The target was a bacterial aspartate kinase: MLTLRRLNDTFAIHRWPVDSAIPAAAFSASWFSITRTDEELSLVIPSYITLPSTHRSDGWQALAVVGPLDFSLTGILAGLSGTLAQAGISIFAISTFDTDILLIKAEHMEAAMNSLQQAGYRIESAPTPTALT

The starting antibody Fv, with heavy (HC) and light (LC) chains each numbered sequentially, was: VH: DVQLQESGPSLVKPSQTLSLTCSVTGDSISSGWWSWIRKFPGNRLEYMGYVFVDDNNDYNPSLKSRISITRDTSKNQYYLDLNSVTTEDTATYYCANQDLDYWGQGTLVTVSA VL: DIVLTQSPATLSVTPGNSVSLSCRASQSVHRLLHWYQQKSHESPRLLIKFASTRASGIPSRFSGSGSGTDFTLSINSVETEDFGMYFCQQNLEVLYTFGGGTKLEIK

Co-folded model of the target and the binder:
């Protein structure tokens, strides 16, 4: 049984020039993602951090697979994305060393969680923001 | 190592346009955002605004009617134009990089008749 | 706009004593608050980033603490080179804002 956790923050996805510097503010977030290709630098960052941007997509919420996931596992992302595709829900997927993160537009998040639960996935809530650190 | 250096006039008359240049070495201004900040007599700092790619700029609301920040990526320079200056615009003007960890030396501009 | 209020405006101290400078934000900035030092005739120098992380080359007598709206810069055993202006700066929003400054001067 695979468990997902809904994260607390709302995220923005920025398209920046390929040689952009990583904004120092990104490192204050619980997580962020940067992917650089020869054509773009794609930045996923919490929306409460306001950055300059020429191309931005707002209103993303996140489900993270409760991990860690072994590289030898097959079909994890395929199962998740297939379930959501059947529900007609677009995703932005990011894989890390330990896990997968699905970004889903906020207006579709409830439907997404319902579809995943009906498919047998477990959804748990995010930890309290005032975590005892 | 990133270095920034301001240049331009030290004296400007009221109602004229204040124009400054920031020359950048050790990094490219073609990406990221590049800032102008000023320090008034009495030690108050004011962030003036930035230039970003495709002239996607933003400015301090108190200055929006009078300010323009532009760039020339071929010279690795960016510019401040502040229109219709008054004596209240007398300040030391700094350029700085995206995260404000590198600053120019500053240039004092006096606005006086 | 995020308003940063620094107190006190002026702080007189004998070298060797310790001091604390306050910065209060009008809304939560999480830990996205930096401290700068500016001595006479110099550009601002980054001291502390993200509320508590010393910038490269900054002596250990400088430390920062706080999160949300209340932040403190501490200087243990003030040295004569520490006199000057200290500013906080929010890094939550790119139209950055600065506190009004605290002047640290010899008593």
């Amino acid at each position: 049984m695979l468990t997902l956790r809904r994260l607390n923050d709302t995220f923005a996805i920025h398209r920046w020039p390929v040689d952009s510097a990583i904004p120092a503010a990104a490192f204050s977030a619980s997580w962020f993602s940067i992917t650089r290709t020869d054509e773009e630098l794609s930045l996923v960052i919490p929306s409460y951090i306001t950055l300059p941007s020429t191309h931005r997509s707002d209103g993303w919420q996140a489900l993270a697979v409760v991990g860690p996931l072994d590289f030898s596992l097959t079909g994890i992302l395929a199962g998740l994305s297939g379930t959501l595709a059947q529900a007609g829900i677009s995703i932005f997927a990011i894989s890390t060393f330990d896990t997968d993160i699905l970004l889903i537009k906020a207006e579709h998040m409830e439907a997404a969680m319902n579809s995943l639960q009906q498919a047998g996935y477990r959804i748990e809530s995010a930890p309290t923001p005032t975590a005892l650190t | 190592d990133v270095q920034l250096q301001e240049s331009g006039p030290s004296l400007v008359k009221p109602s004229q346009t204040l124009s400054l240049t920031c020359s950048v070495t050790g990094d490219s201004i073609s990406s990221g955002w590049w800032s102008w900040i000023r320090k008034f007599p009495g030690n108050r700092l004011e962030y003036m605004g930035y230039v970003f790619v495709d002239d996607n700029n933003d400015y301090n609301p108190s200055l929006k009617s009078r300010i323009s920040i532009t760039r020339d990526t071929s010279k690795n320079q960016y510019y401040l134009d502040l229109n219709s200056v008054t004596t209240e615009d007398t300040a030391t003007y700094y350029c700085a990089n995206q995260d404000l960890d590198y600053w120019g030396q500053g240039t004092l501009v006096t606005v006086s008749a | 706009d995020i308003v940063l209020t620094q107190s006190p405006a002026t702080l007189s101290v004998t070298p060797g004593n310790s001091v604390s400078l306050s910065c209060r934000a009008s809304q939560s900035v999480h830990r996205l608050l930096h401290w700068y030092q500016q001595k006479s005739h110099e550009s601002p120098r980054l001291l502390i980033k993200f509320a508590s992380t010393r910038a490269s080359g900054i002596p250990s007598r400088f430390s920062g603490s706080g999160s949300g709206t209340d932040f403190t810069l501490s200087i243990n055993s003030v040295e004569t080179e520490d006199f000057g202006m200290y500013f906080c700066q929010q890094n939550l929003e790119v139209l950055y804002t600065f506190g009004g400054g605290t002047k640290l001067e010899i008593k």

All structures and binding effects described here came from computation, not measurement.

## Variant 1: HC 32 and 100, LC 94

HC G32N and HC L100F changed residues with no steady target contact. LC V94T replaced a valine that packed on target L51 and P52 and shared a backbone hydrogen bond with T50. The variant was predicted to destabilize the complex greatly. HC N32 only grazed target A21, and HC F100 found no steady partner. LC T94 lay against target T50 and L51 but lost P52 and the hydrogen bond. Its hydroxyl may have suited this nonpolar patch poorly, though the edits were not separated.

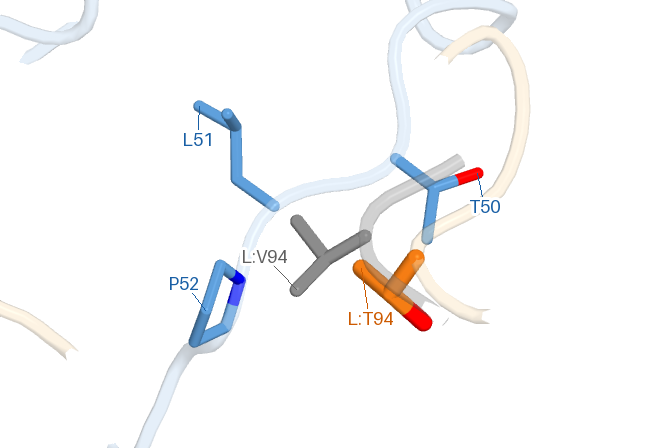
LC V94T beside target T50, L51 and P52, with the old side chain gray, the new one orange and target residues blue. In every panel, a dashed line is a polar contact in that particular model; only those that persist from model to model count as bonds in the text.

## Variant 2: HC 52 and 53, LC 50

The edits were HC F52Y, HC V53Y and LC F50Y. HC F52 had covered target W16, P52, S53 and T54, HC V53 had touched P17 and T54, and LC F50 had rested on helical A24, A25 and S28. Binding was predicted to be severely impaired. HC Y52 retained only target P52, and HC Y53 only P17. HC Y52 and LC Y50 gained hydrogen bonds to the target backbone, but those from HC D99 to target A24 and LC V94 to target T50 disappeared. The new bonds apparently could not repay the losses.

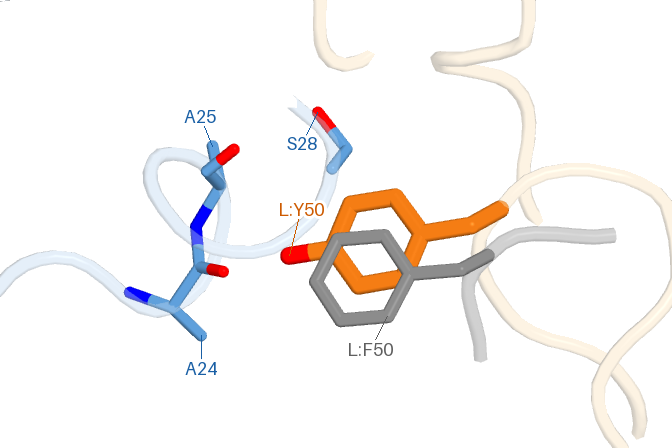
LC F50Y with target A24, A25 and S28.

## Variant 3: HC 52

HC F52P alone removed the ring spanning target W16 and P52 through T54. The prediction was a sharply destabilized complex. The proline barely reached target P52, and although HC D54 gained a hydrogen bond to target T54, LC V94 lost its bond to T50. Proline probably left the broad patch uncovered and may also have distorted the loop.

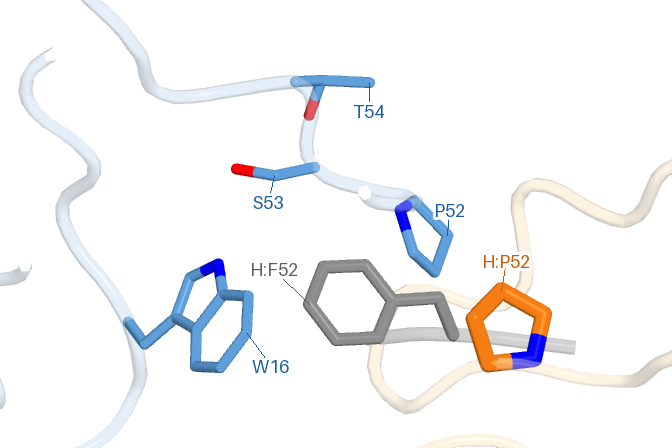
HC F52P with target W16, P52, S53 and T54.

## Variant 4: HC 31

HC S31G removed a serine that packed on target S20 and hydrogen-bonded to the backbone of D19. This was predicted to improve binding, and the variant became the running best. The glycine only brushed target D19, S20 and A21, so contacts did not explain the gain. Its backbone freedom may have eased the fit between the two loops.

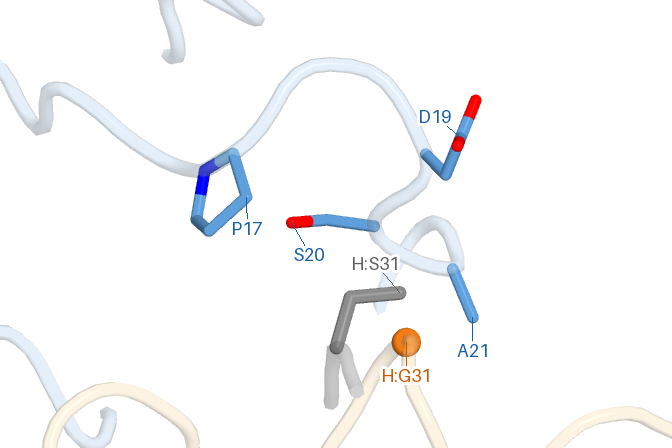
HC S31G with target P17, D19, S20 and A21.

## Variant 5: HC 50, 52 and 56

HC Y50P, F52Q and N56D came together. The tyrosine had packed on target P52, the phenylalanine on W16 and P52, and the asparagine on T54 while hydrogen-bonding to the backbone of S53. The set was predicted to impair binding drastically. No reliable pose emerged, so the new contacts could not be read. Stripping two aromatic rings from around target P52 was a plausible cause.

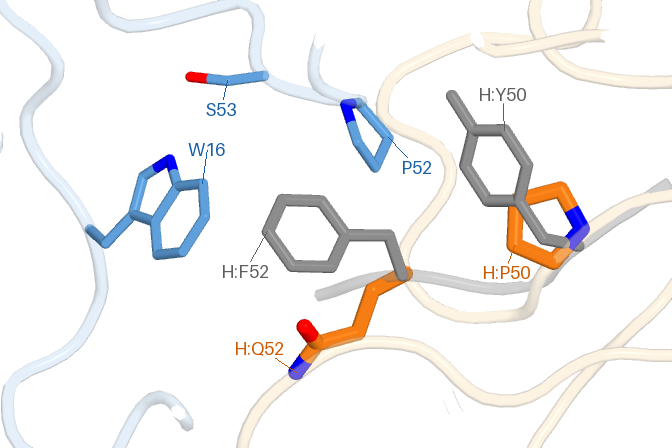
HC F52Q and HC Y50P with target W16, P52 and S53.

## Variant 6: HC 32

HC G32K put a long, charged side chain where glycine had skimmed target S20 and A21. It was predicted to destabilize the complex. The lysine packed on target A21, but HC D99 lost both its packing and its hydrogen bond at target A24. One small contact seemed to have come at the expense of a more useful one.

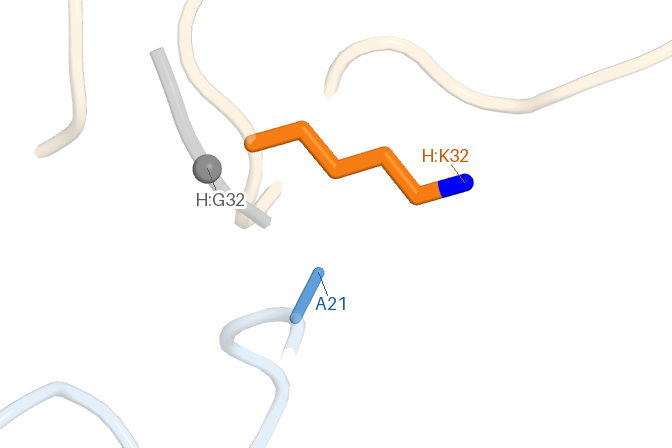
HC G32K with target A21.

## Variant 7: HC 52, LC 91 and 92

HC F52W enlarged the ring on target W16 and P52, while LC N91D changed a residue just touching A25. LC L92I replaced a leucine that packed on target Y48 and shared a backbone hydrogen bond with T50. Together they were predicted to stabilize the complex, giving a new running best. The tryptophan covered target S53 and T54 as well, and HC G31 gained a backbone hydrogen bond with target A21. Both LC positions kept their contacts. The broader indole was the likeliest contributor, though it was not tested alone.

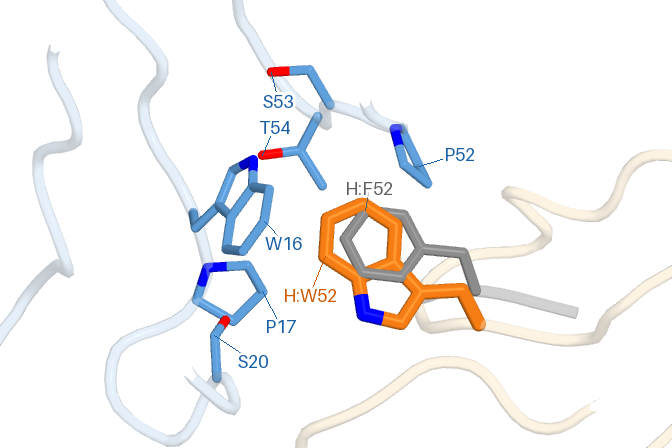
HC F52W with target W16, P17, S20, P52, S53 and T54.

## Variant 8: HC 50 and 56, LC 50

This variant combined HC Y50F, HC N56E and LC F50D. The old residues had, respectively, packed on target P52, grazed T54, and covered A24, A25 and S28. Predicted binding was essentially unchanged, and the running best stood. HC F50 still packed on target P52, suggesting that the hydroxyl was dispensable, and HC E56 stayed peripheral. LC D50 traded packing for a hydrogen bond to target S28, perhaps an even exchange.

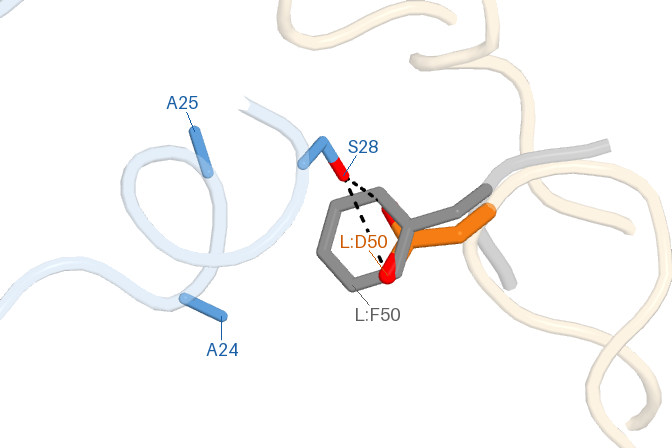
LC F50D with target A24, A25 and S28.

## Variant 9: HC 53, LC 92 and 93

HC V53M, LC I92E and LC E93T altered residues lying on target P17, Y48 and T50, respectively. The combination was predicted to impair binding. All three kept their partners, and the backbone hydrogen bond from LC 92 to target T50 survived, leaving no obvious explanation in the contacts. Glutamate may simply have been a poorer neighbor than isoleucine for the ring of target Y48.

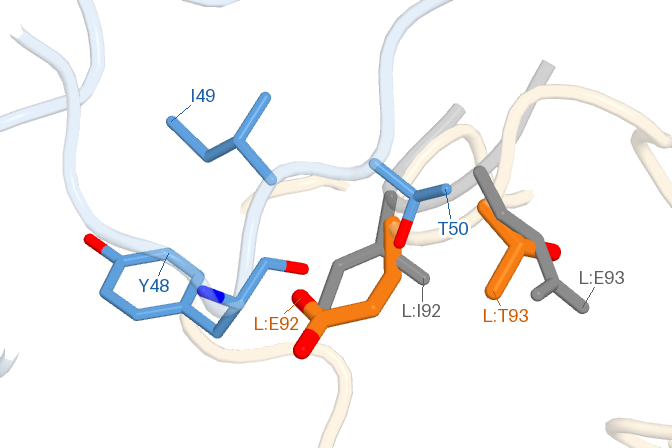
LC I92E and LC E93T with target Y48, I49 and T50.

## Variant 10: HC 30 and 99, LC 91

HC D99G removed the aspartate that packed on target A24 and hydrogen-bonded to its backbone. It came with HC S30I, at a site without steady contact, and LC D91T, at the fringe of target A25. The complex was predicted to be strongly destabilized. Neither HC G99 nor LC T91 held a steady contact, HC I30 merely grazed target D19, and LC V94 lost its bond to target T50. Losing the anchor at A24 probably mattered most.

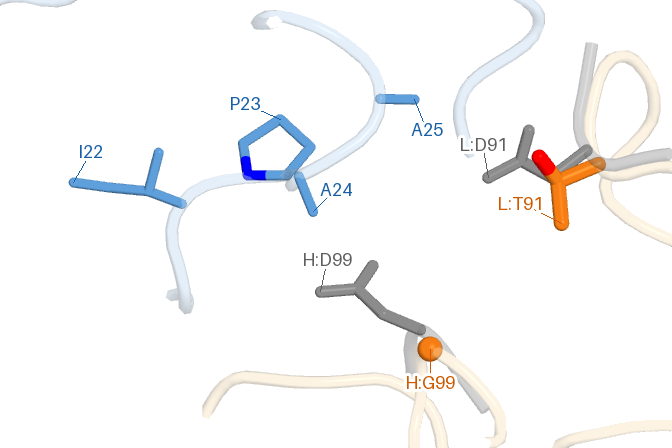
HC D99G and LC D91T with target I22, P23, A24 and A25.

## Variant 11: HC 53 and 98, LC 91

HC V53A shortened a side chain on target P17, HC Q98G removed one skimming A21 through P23, and LC D91F enlarged one just reaching A25. These edits were predicted to impair binding heavily. HC A53 kept target P17, while HC G98 had no steady contact. LC F91 packed on target A25, but LC F50 lost that residue and LC V94 lost its bond to target T50. The bulky ring may have pushed the light chain out of position.

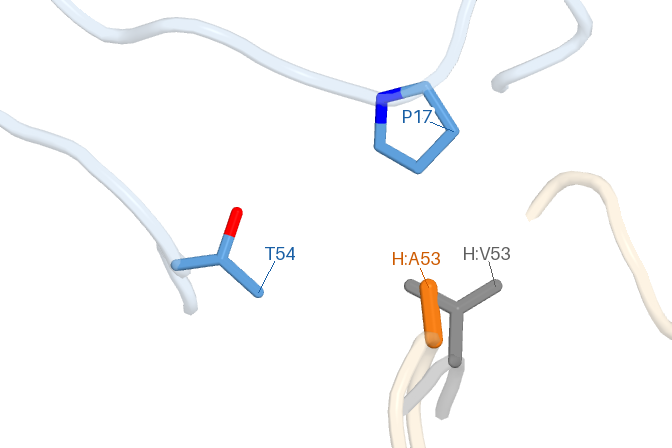
HC V53A with target P17 and T54.

## Variant 12: HC 32 and 50, LC 91

HC Y50N replaced a ring packed on target P52. Alongside it, HC G32S and LC D91E changed residues that lightly touched target A21 and A25. The result was a predicted destabilization of the complex. HC S32 and LC E91 remained marginal, whereas HC N50 no longer held target P52. Since phenylalanine had been tolerated at HC 50, the ring was probably what counted.

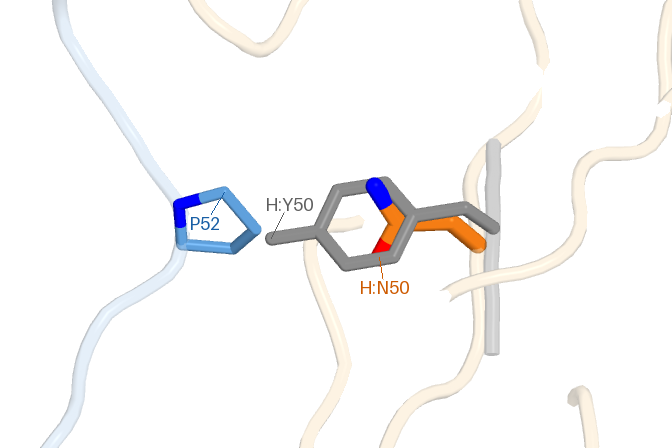
HC Y50N with target P52.

## Variant 13: HC 53, LC 32 and 50

The edits were HC V53T, LC L32I and LC F50D. The valine had packed on target P17, the leucine on A25, S28 and I49, and the phenylalanine on A24, A25 and S28. Stability was predicted to stay about level, so none was carried forward. HC T53 loosened on target P17, LC I32 kept S28 and I49, and LC D50 again hydrogen-bonded to S28. The helix appeared to accept either an aromatic or a polar partner.

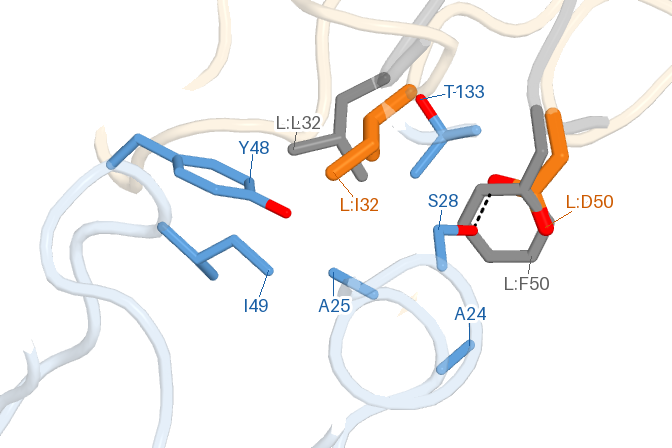
LC L32I and LC F50D with target A24, A25, S28, Y48, I49 and T133.

## Variant 14: HC 32, LC 31 and 93

HC G32Y added a ring where glycine had barely met target A21. LC R31K changed a residue without steady contact, and LC E93K reversed the charge of one packed on target T50. The variant was predicted to improve binding and became the running best. HC Y32 packed on target A21 and, unlike the earlier lysine, left the HC D99 anchor intact. HC W33 shifted from target W16 to P23. LC K93 still lay on target T50, and LC K31 remained uninvolved. The tyrosine packing plausibly helped, but the charge reversal could also have contributed.

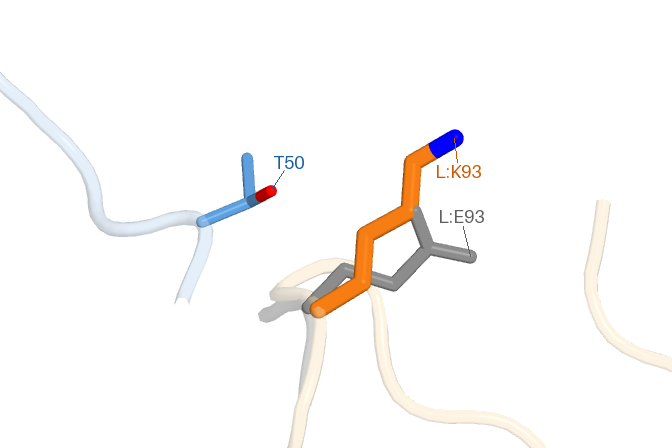
LC E93K with target T50.

## Variant 15: HC 52, LC 91 and 92

HC W52F, LC D91N and LC I92L restored three starting residues. The tryptophan had covered target W16, P17 and P52 through T54, the aspartate had grazed A25, and the isoleucine had engaged Y48 and T50. Reverting them was predicted to destabilize the complex. The LC positions kept their contacts, but HC F52 lost target P17 and S53, and HC D99 lost its bond to target A24. This supported the value of the trio, again most likely through the larger ring.

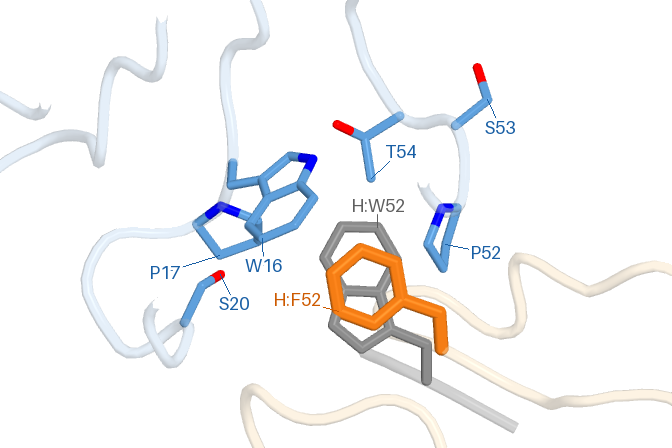
HC W52F with target W16, P17, S20, P52, S53 and T54.

## Variant 16: HC 32 and 56, LC 91

HC Y32T replaced the ring on target A21, HC N56D changed a residue skimming S53 and T54, and LC D91E lengthened one at the edge of A25. Binding was predicted to be impaired. HC T32 kept target A21, LC E91 packed on A25, and HC D56 packed on P52 through T54 and hydrogen-bonded to the backbone of S53. However, HC D99 lost its bond to target A24 and HC W33 left P23, which may have outweighed those gains.

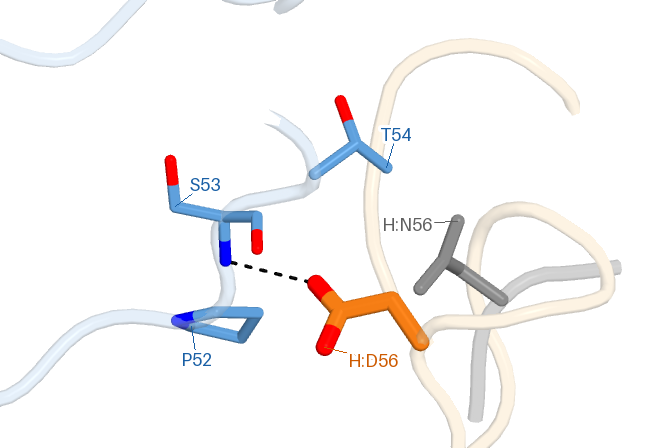
HC N56D with target P52, S53 and T54.

## What the predictions favored

The overall best was variant 14, carrying HC S31G, G32Y and F52W with LC R31K, N91D, L92I and E93K. It was predicted to bind far better than the start, with a confidently modelled interface. Its sequence was: VH: DVQLQESGPSLVKPSQTLSLTCSVTGDSISGYWWSWIRKFPGNRLEYMGYVWVDDNNDYNPSLKSRISITRDTSKNQYYLDLNSVTTEDTATYYCANQDLDYWGQGTLVTVSA VL: DIVLTQSPATLSVTPGNSVSLSCRASQSVHKLLHWYQQKSHESPRLLIKFASTRASGIPSRFSGSGSGTDFTLSINSVETEDFGMYFCQQDIKVLYTFGGGTKLEIK

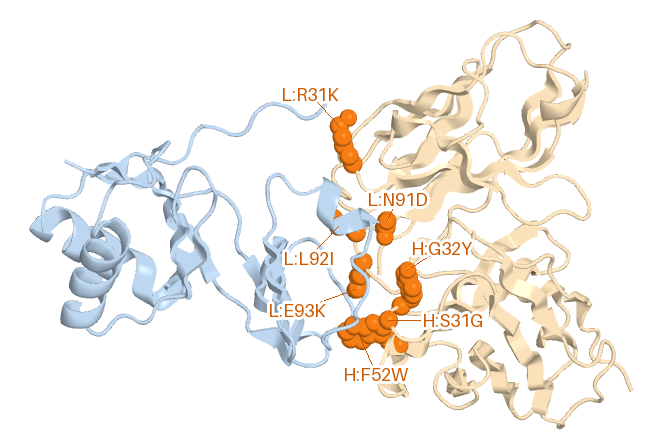
The whole final complex, with the target pale blue, the binder pale orange and side chains that differ from the start as orange spheres.

The predictions favored aromatic rings around target P52: tryptophan at HC 52, reaching across to W16 and P17, supported by HC W33 and tyrosine or phenylalanine at HC 50. Beside target A21, they favored glycine at HC 31 followed by tyrosine at HC 32. Along target Y48 to P52, the preferred residues were aliphatic LC I92 and V94, both hydrogen-bonded to T50 through the backbone, with lysine between them. LC 50 was more permissive, accepting phenylalanine or aspartate.

Two anchors appeared worth protecting, HC D99 to target A24 and LC V94 to target T50, since every variant that lost either was predicted to bind worse. The predictions argued against proline or small polar residues in place of the rings at HC 50 and 52, lysine at HC 32 and, less certainly, bulk at LC 91. New contacts were generally a poor bargain when they came with the loss of an anchor.